Researcher: The target is a group 1 truncated hemoglobin from Bacteroidota: MKPLKFIIILLVAVTMANCSKSADNKNSNEKTVEVVEVTQTELSLYDRLGGAEGISLIVDDIIDAHINNPVIGAKFAHLKGNPEQLAVFQQHVKEFLGAGTGGTEKYTGKDIPTAHKGLQTTSTEFISTVDDIMKVLSQHNIDDQTKKDMLYIVYSFKDQIIGG

The starting nanobody, numbered sequentially, is: QVQLVESGGGLVQPGGSLRLSCAASRSPLLFSTYGWYRQAPGKERESVASHDIGGITEYADSVKGRFTISRDNAKNTVYLQMNSLKPEDTAVYYCTTKRFMGDEPSWGQGTQVTVSS

Computed backbone of the complex, before any changes:
């Protein structure tokens, strides 16, 4: 029997199951928030992914791609037919990606090695998840440099994910 | 632009312990490389401990087994636990972080650690 649960590039924050915090947008920004100071060459990765809205759509499509991926989809089977559980998982992944790319989202879950402990992810499974991510970024018309930055981040997690 | 503030330095006797903190604001540490450097009087600044995005930690040989780097994501704070301190650990300790390969590192102002009688 293969312990092939939980695909891992996407976060499993279930064990830190704090009340999942939906966006707590502090609307008390100073009015003079001079968005004007950000140039195209200095946009955060968060902004290059389309901010909260863009990240939300990208994450939803990545999770859908994983669920339908024959190499790894069985590890997401517990989410099929469980819309509340799926929504919690989606929200955690959105917070992880948003917080990590420079957004105001808050991520209080486990680090990558802790979240993937015991999954025994293979190199083939890892590469298959990376392929899903890159395909979805292309479907969202994400530019080449932003895709390269995302690949750098995702691949940097490889040794924390494989064999855990 | 990330802002880094170190704290926790001070005077300690040989064999003692200190825990340095580096609070980051205006940018998350979550997808960043971060670490600690130190500079003793008359010496070049040297790396003490580092943690890359992927979780690989590296320590200078002179501190292995005595120092531990860690991070608290919720507090956006990096720590350096320093045990079994020696007089040669006396230095100003600087926190640093960098998001991408091509970025310039950000540095804190430093915190003094003095290990002496």
């Amino acid at each position: 029997m293969k312990p092939l649960k939980f695909i891992i590039i996407l976060l499993v924050a279930v064990t830190m199951a704090n009340c999942s915090k939906s966006a707590d947008n502090k609307n008390s920004n100073e009015k003079t928030v001079e968005v004007v100071e950000v140039t195209q060459t200095e946009l955060s990765l968060y902004d290059r992914l389309g901010g909260a809205e863009g990240i939300s759509l990208i994450v939803d499509d990545i999770i859908d791609a994983h669920i339908n991926n024959p190499v790894i989809g069985a590890k997401f089977a517990h989410l099929k037919g469980n819309p509340e559980q799926l929504a919690v998982f989606q929200q955690h992944v959105k917070e992880f990606l948003g917080a990590g790319t420079g957004g105001t989202e808050k991520y209080t879950g486990k680090d990558i090695p802790t979240a993937h402990k015991g999954l025994q992810t293979t190199s083939t499974e890892f590469i298959s998840t990376v392929d899903d991510i890159m395909k979805v970024l292309s479907q969202h018309n994400i530019d080449d440099q932003t895709k390269k930055d995302m690949l750098y981040i995702v691949y940097s997690f490889k040794d924390q994910i494989i064999g855990g | 632009q990330v802002q880094l503030v170190e704290s926790g330095g001070g005077l300690v006797q040989p064999g003692g312990s200190l825990r340095l903190s580096c609070a980051a604001s205006r940018s998350p540490l979550l997808f960043s490389t971060y670490g600690w450097y130190r500079q003793a009087p008359g010496k070049e600044r040297e790396s003490v401990a580092s943690h890359d995005i992927g979780g690989i930690t590296e320590y200078a040989d002179s501190v292995k087994g005595r120092f531990t780097i860690s991070r608290d994501n919720a507090k956006n704070t990096v720590y350096l636990q320093m045990n079994s301190l020696k007089p040669e650990d006396t230095a100003v300790y600087y926190c640093t972080t960098k998001r991408f390969m091509g970025d310039e590192p950000s540095w804190g102002q430093g915190t003094q650690v003095t290990v002496s009688s």

Modeller: Every structure and every effect on binding here is a computational prediction, not a measurement.

Researcher: The first trial is M101→P in the nanobody's CDR3. The starting design has no reliable pose, so the methionine has no known partners. What is the expected affinity change?

Modeller: An increase, so this becomes the baseline. The proline rests against target Y152. Its ring restricts the backbone, and may hold the loop in a shape that suits this aromatic side chain.

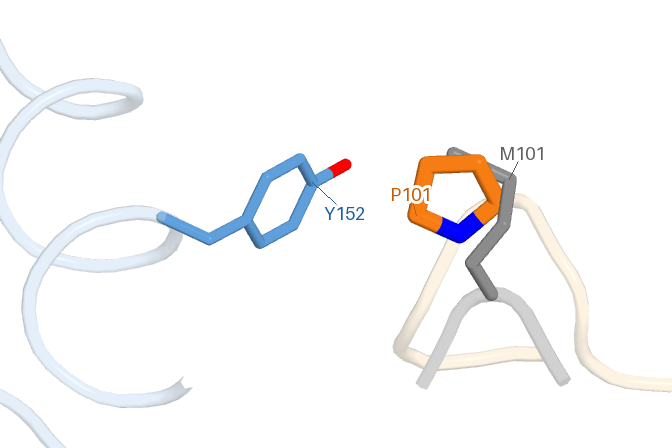
M101→P beside target Y152, with the old side chain gray, the new one orange and target residues blue. In every panel, a dashed line is a polar contact in that particular model; the text counts only contacts that most of the models share.

Researcher: What is the net effect of L30→I/P101→L? L30, in CDR1, contacts target F96, A99 and G100, while P101 contacts Y152.

Modeller: A large predicted loss, with no credible pose left. Both mutations stay hydrophobic, so shape or backbone restraint probably matters, but either could be responsible.

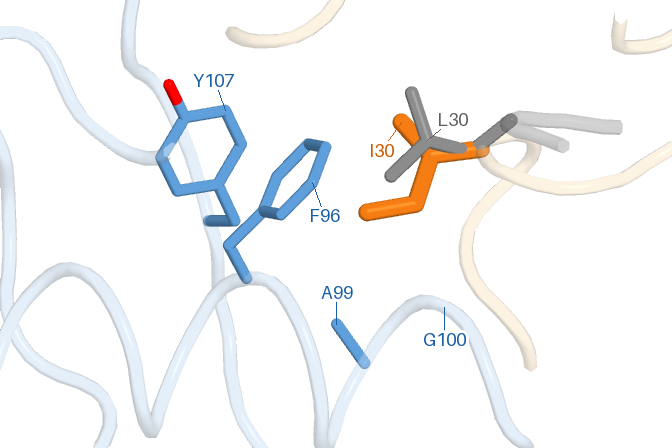
L30→I with target F96, A99, G100 and Y107.

Researcher: I53, in CDR2, lies against target S156 and F157. If we make I53→L/P101→G, also replacing the proline on Y152, do we lose affinity?

Modeller: Yes, predicted affinity falls. The pose moves: L53 meets target Y152, I153 and S156, while G101 only grazes L43, L45 and R48. Nanobody P28 leaves target G100 and G102, and nanobody R99 reaches G102. Glycine may loosen CDR3, though the two mutations aren't separated.

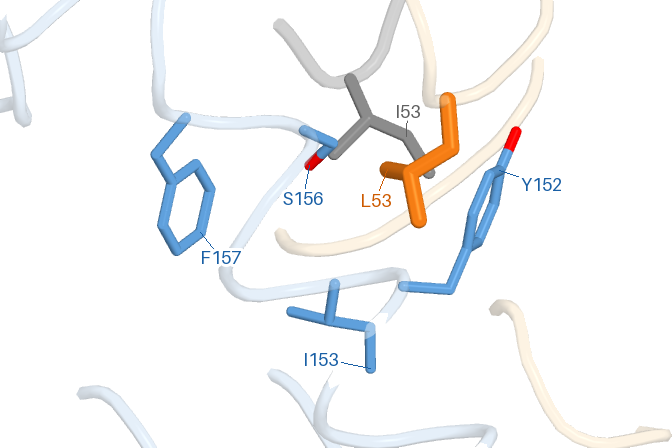
I53→L with target Y152, I153, S156 and F157.

Researcher: E104, in CDR3, has no lasting contact with the target. Does E104→R improve complementarity?

Modeller: No, modelled binding is about the same, and the baseline stays. Arginine finds no steady partner either, which probably explains why reversing the charge matters so little.

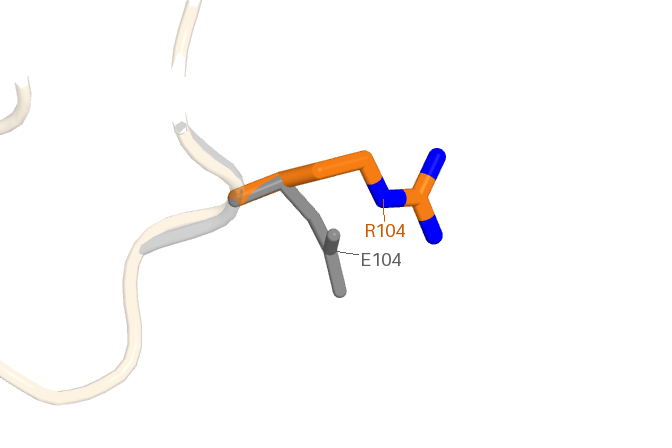
E104→R, with no target residue near enough to draw.

Researcher: What affinity change is expected from I53→S, at the residue touching target S156 and F157?

Modeller: A large decrease, and the model can no longer place the nanobody with confidence. Small, polar serine presumably cannot supply the hydrophobic surface that isoleucine offers this helix.

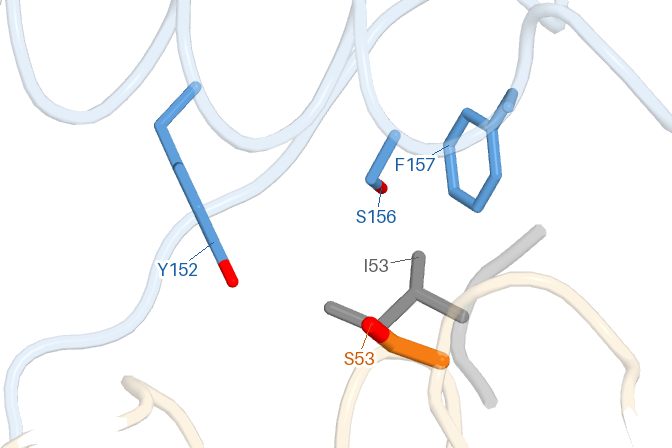
I53→S with target Y152, S156 and F157.

Researcher: F31, in CDR1, contacts target F96, L97, G100, T101, I153 and F157. What is the net effect of F31→L/P101→Y, which also swaps the proline on Y152?

Modeller: A large net loss is predicted, without a dependable pose. Leucine may underfill the hydrophobic site between the target's helices, and tyrosine lacks proline's rigidity. Their shares of the loss are unknown.

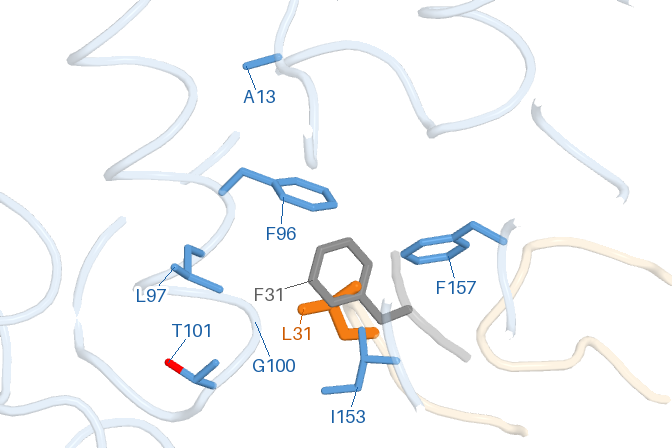
F31→L with target F96, L97, G100, T101, I153 and F157.

Researcher: R99, in CDR3, hydrogen-bonds to the backbone of target G100. If we make R99→S, do we lose affinity?

Modeller: No, predicted affinity is kept, though without a gain the baseline retains arginine. Serine only brushes target Y152, so the lost hydrogen bond seems to contribute little.

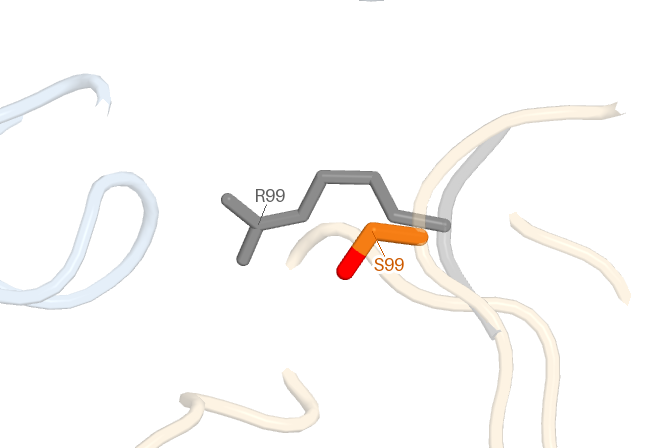
R99→S, with no target residue close enough to show.

Researcher: Does I53→L/G54→R in CDR2 improve complementarity? I53 touches target S156 and F157, and G54's backbone hydrogen-bonds to Q160.

Modeller: Yes, predicted binding improves, and both mutations enter the baseline. L53 sits against target I153 and S156, and the backbones of both new residues hydrogen-bond to Q160. The extra bond may secure the loop, but neither mutation can be credited alone. Leucine's tolerance here also makes P101→G the likelier cause of the earlier loss with I53→L/P101→G.

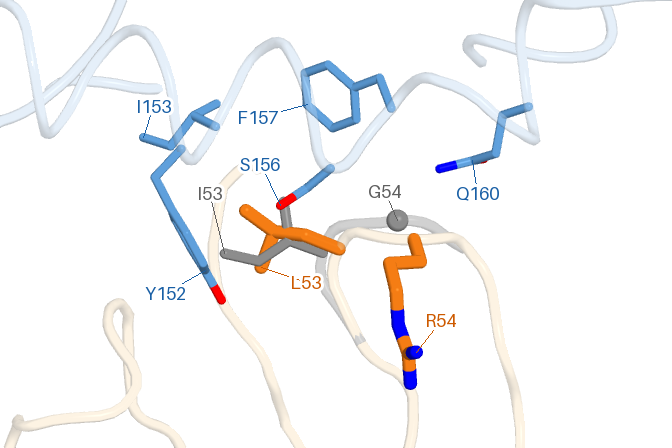
I53→L/G54→R with target Y152, I153, S156, F157 and Q160.

Researcher: What is the expected affinity change for F31→R/D103→E? F31 occupies the site around target F96, I153 and F157, whereas D103, in CDR3, has no stable partner.

Modeller: A large decrease, with no trustworthy pose. Putting a charge among hydrophobic side chains is the likelier cause, although the mild change at 103 isn't tested separately.

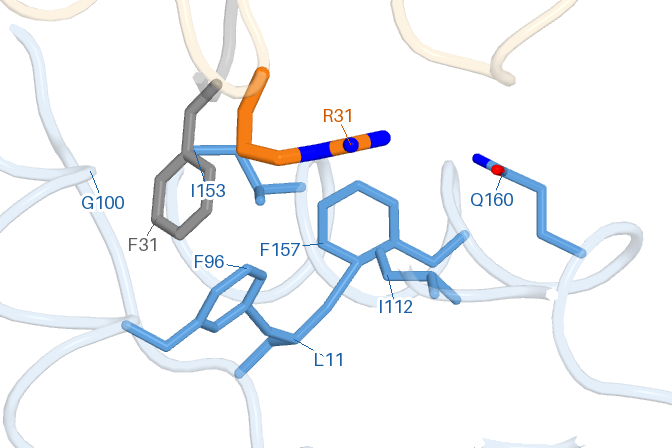
F31→R with target F96, G100, I153 and F157.

Researcher: L53 contacts target I153 and S156, and its backbone bonds to Q160. What is the net effect of L53→K?

Modeller: A large loss in computed binding. Lysine keeps the Q160 bond and lies along target Y152 and S156, but leaves I153. Nanobody F31 loses target L97 and T101, and R54 loses its Q160 bond. Together with serine, this suggests position 53 needs a hydrophobic side chain.

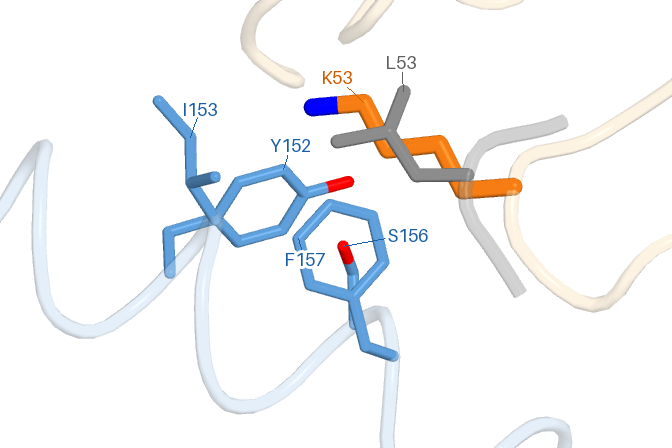
L53→K with target Y152, I153, S156 and F157.

Researcher: If we make F31→H, changing the ring that meets target F96, L97, G100, T101, I153 and F157, do we lose affinity?

Modeller: Yes, predicted affinity falls sharply, and no convincing pose remains. This single mutation shows that an aromatic ring alone isn't enough. Histidine is probably too polar or too small for the site.

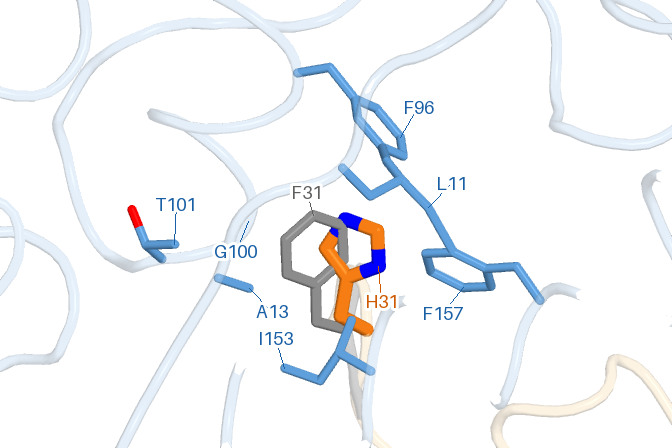
F31→H with target F96, G100, T101, I153 and F157.

Researcher: P28, in CDR1, rests on target A99, G100 and G102. Does P28→S improve complementarity?

Modeller: Yes, modelled binding improves, and serine joins the baseline. It keeps only the contact with target A99, while nanobody R99 gains one with target T101. Those contacts don't clearly explain the gain; perhaps a more flexible backbone lets CDR1 settle better.

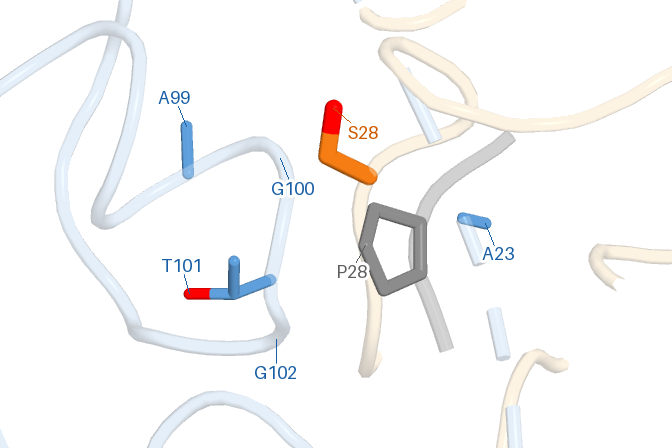
P28→S with target A99, G100, T101 and G102.

Researcher: What affinity change is expected for F31→I/P101→L? F31 sits among target F96, I153, F157 and their neighbours, and P101 is on Y152.

Modeller: A large decrease, leaving the pose uncertain. Isoleucine may be a poor substitute for a flat ring, and leucine gives up proline's restraint. Either or both could account for it.

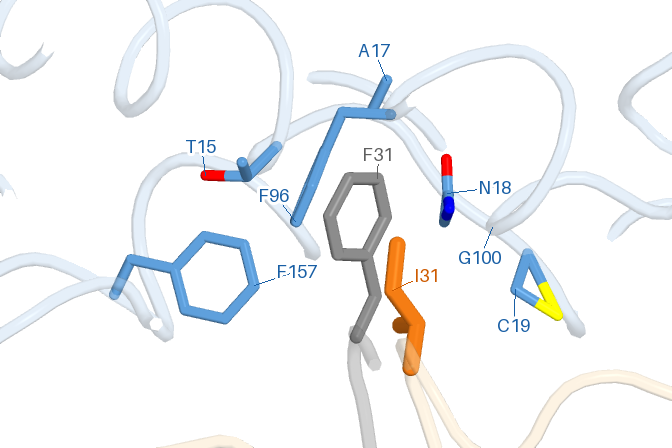
F31→I with target F96, G100 and F157.

Researcher: What is the net effect of F31→Y alone, at that same site by target F96 and F157?

Modeller: A large predicted loss, again without a reliable pose. Tyrosine adds only a hydroxyl, so the site seems to lack either room or a hydrogen-bonding partner for it.

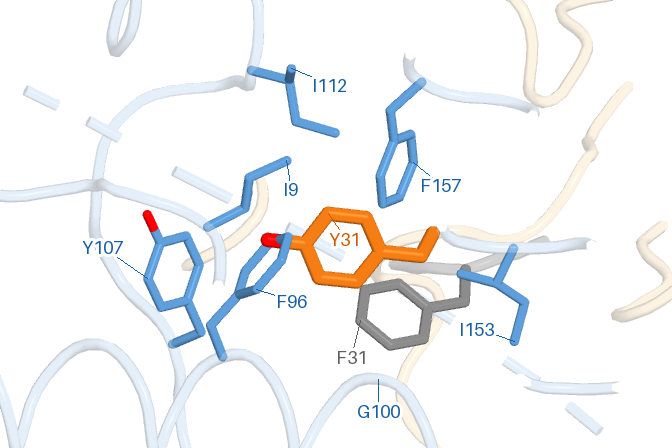
F31→Y with target F96, G100, Y107, I153 and F157.

Researcher: L29, in CDR1, makes no consistent target contact. If we make L29→E, do we lose affinity?

Modeller: Yes, predicted affinity drops steeply. Glutamate skims target A99, G100 and G102, and the nanobody shifts. Its F31 gains a backbone hydrogen bond with target G100 but loses L97, and its L53 loses the Q160 bond. Its R99 stops bonding to G100 and approaches the like-charged target R48. Leucine may support the loop's shape without steadily touching the target.

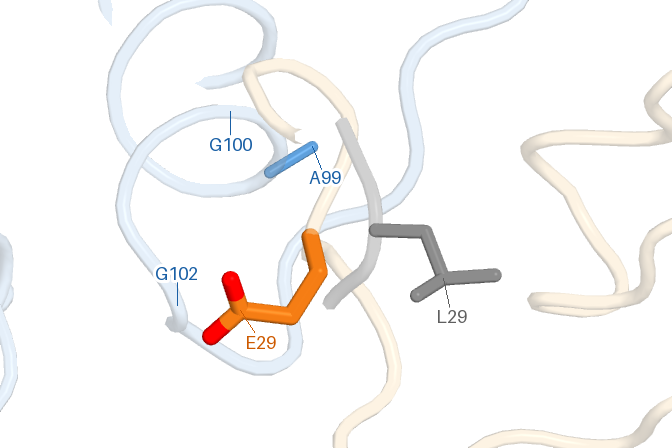
L29→E with target A99, G100 and G102.

Researcher: G55, in CDR2, has only a glancing contact with target Q160. Does G55→M improve complementarity?

Modeller: No, modelled binding is much worse. Methionine reaches target P113 and Q160, but the pose changes. The loop may need glycine's small size or backbone freedom more than it needs added contact.

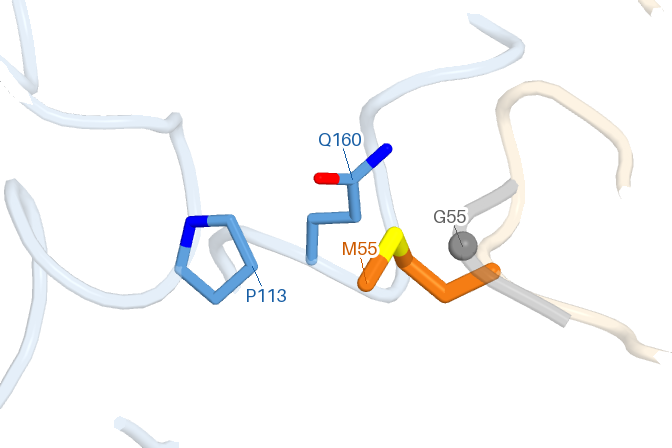
G55→M with target P113 and Q160.

Researcher: L30 now contacts target F96, G100 and Y107. What is the expected affinity change for L30→V?

Modeller: A decrease. The nanobody repositions, and valine retains only target F96. The shorter side chain probably cannot span the gap between that helix residue and Y107 in the adjoining loop.

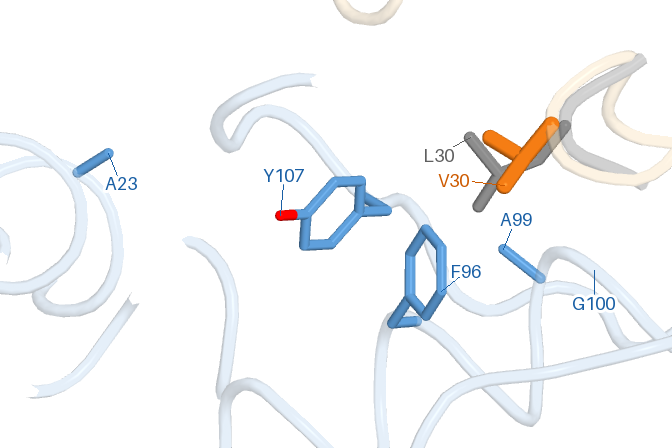
L30→V with target F96, A99, G100 and Y107.

Researcher: What is the net effect of L30→K, at the same leucine against target F96, G100 and Y107?

Modeller: A large predicted loss, with no well-defined pose. Lysine has the length, but its charge probably suits this largely nonpolar patch poorly.

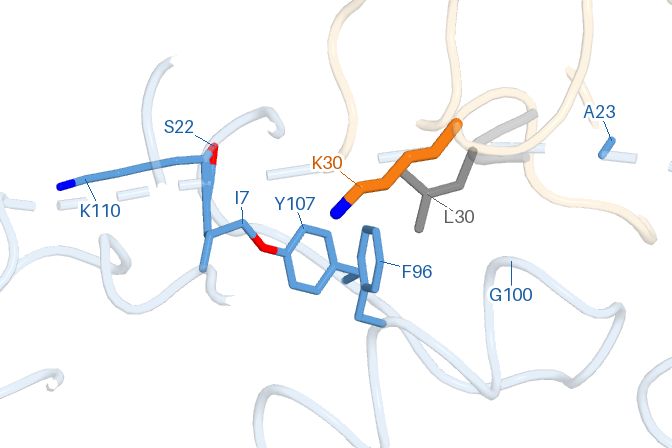
L30→K with target F96, G100, Y107 and K110.

Researcher: Which design is best overall?

Modeller: The one carrying P28→S/I53→L/G54→R/M101→P. Its predicted binding is far better than the start's, with moderate confidence in the interface. Its sequence is: QVQLVESGGGLVQPGGSLRLSCAASRSSLLFSTYGWYRQAPGKERESVASHDLRGITEYADSVKGRFTISRDNAKNTVYLQMNSLKPEDTAVYYCTTKRFPGDEPSWGQGTQVTVSS

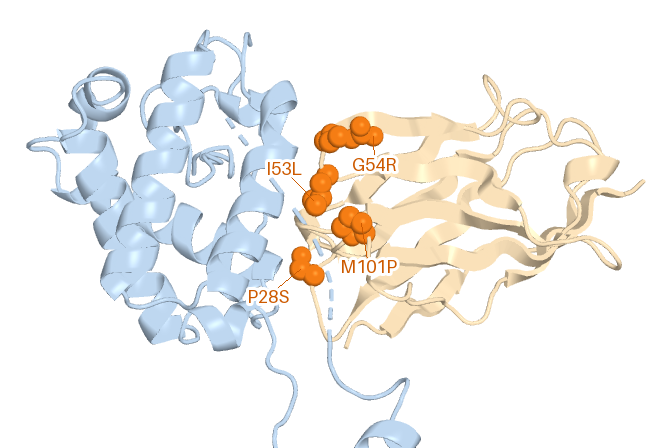
The final complex, with the target pale blue, the nanobody pale orange and mutated side chains as orange spheres.

Researcher: What does this target want from a binder?

Modeller: The predictions favor hydrophobic side chains fitted closely against its helices. Nanobody position 31 needs phenylalanine, among target F96, L97, G100, T101, I153 and F157; even histidine and tyrosine fare badly. Position 30 prefers leucine, bridging target F96 and Y107. Position 53 suits leucine or isoleucine near target S156, and the best design pairs L53 with R54, with a backbone hydrogen bond from L53 to target Q160.

In CDR3, proline is favored at 101, against target Y152. Beside it, nanobody F100 contacts target D149, Y152 and I153, while framework A74 touches target T108, though neither is varied. Serine beats proline at 28, and positions 99 and 104 tolerate the swaps tried.

The predictions argue against charged or polar side chains at 30, 31 and 53, and against shortening L30. They also favor keeping L29 and G55, which make little contact but may hold the binding loops in shape.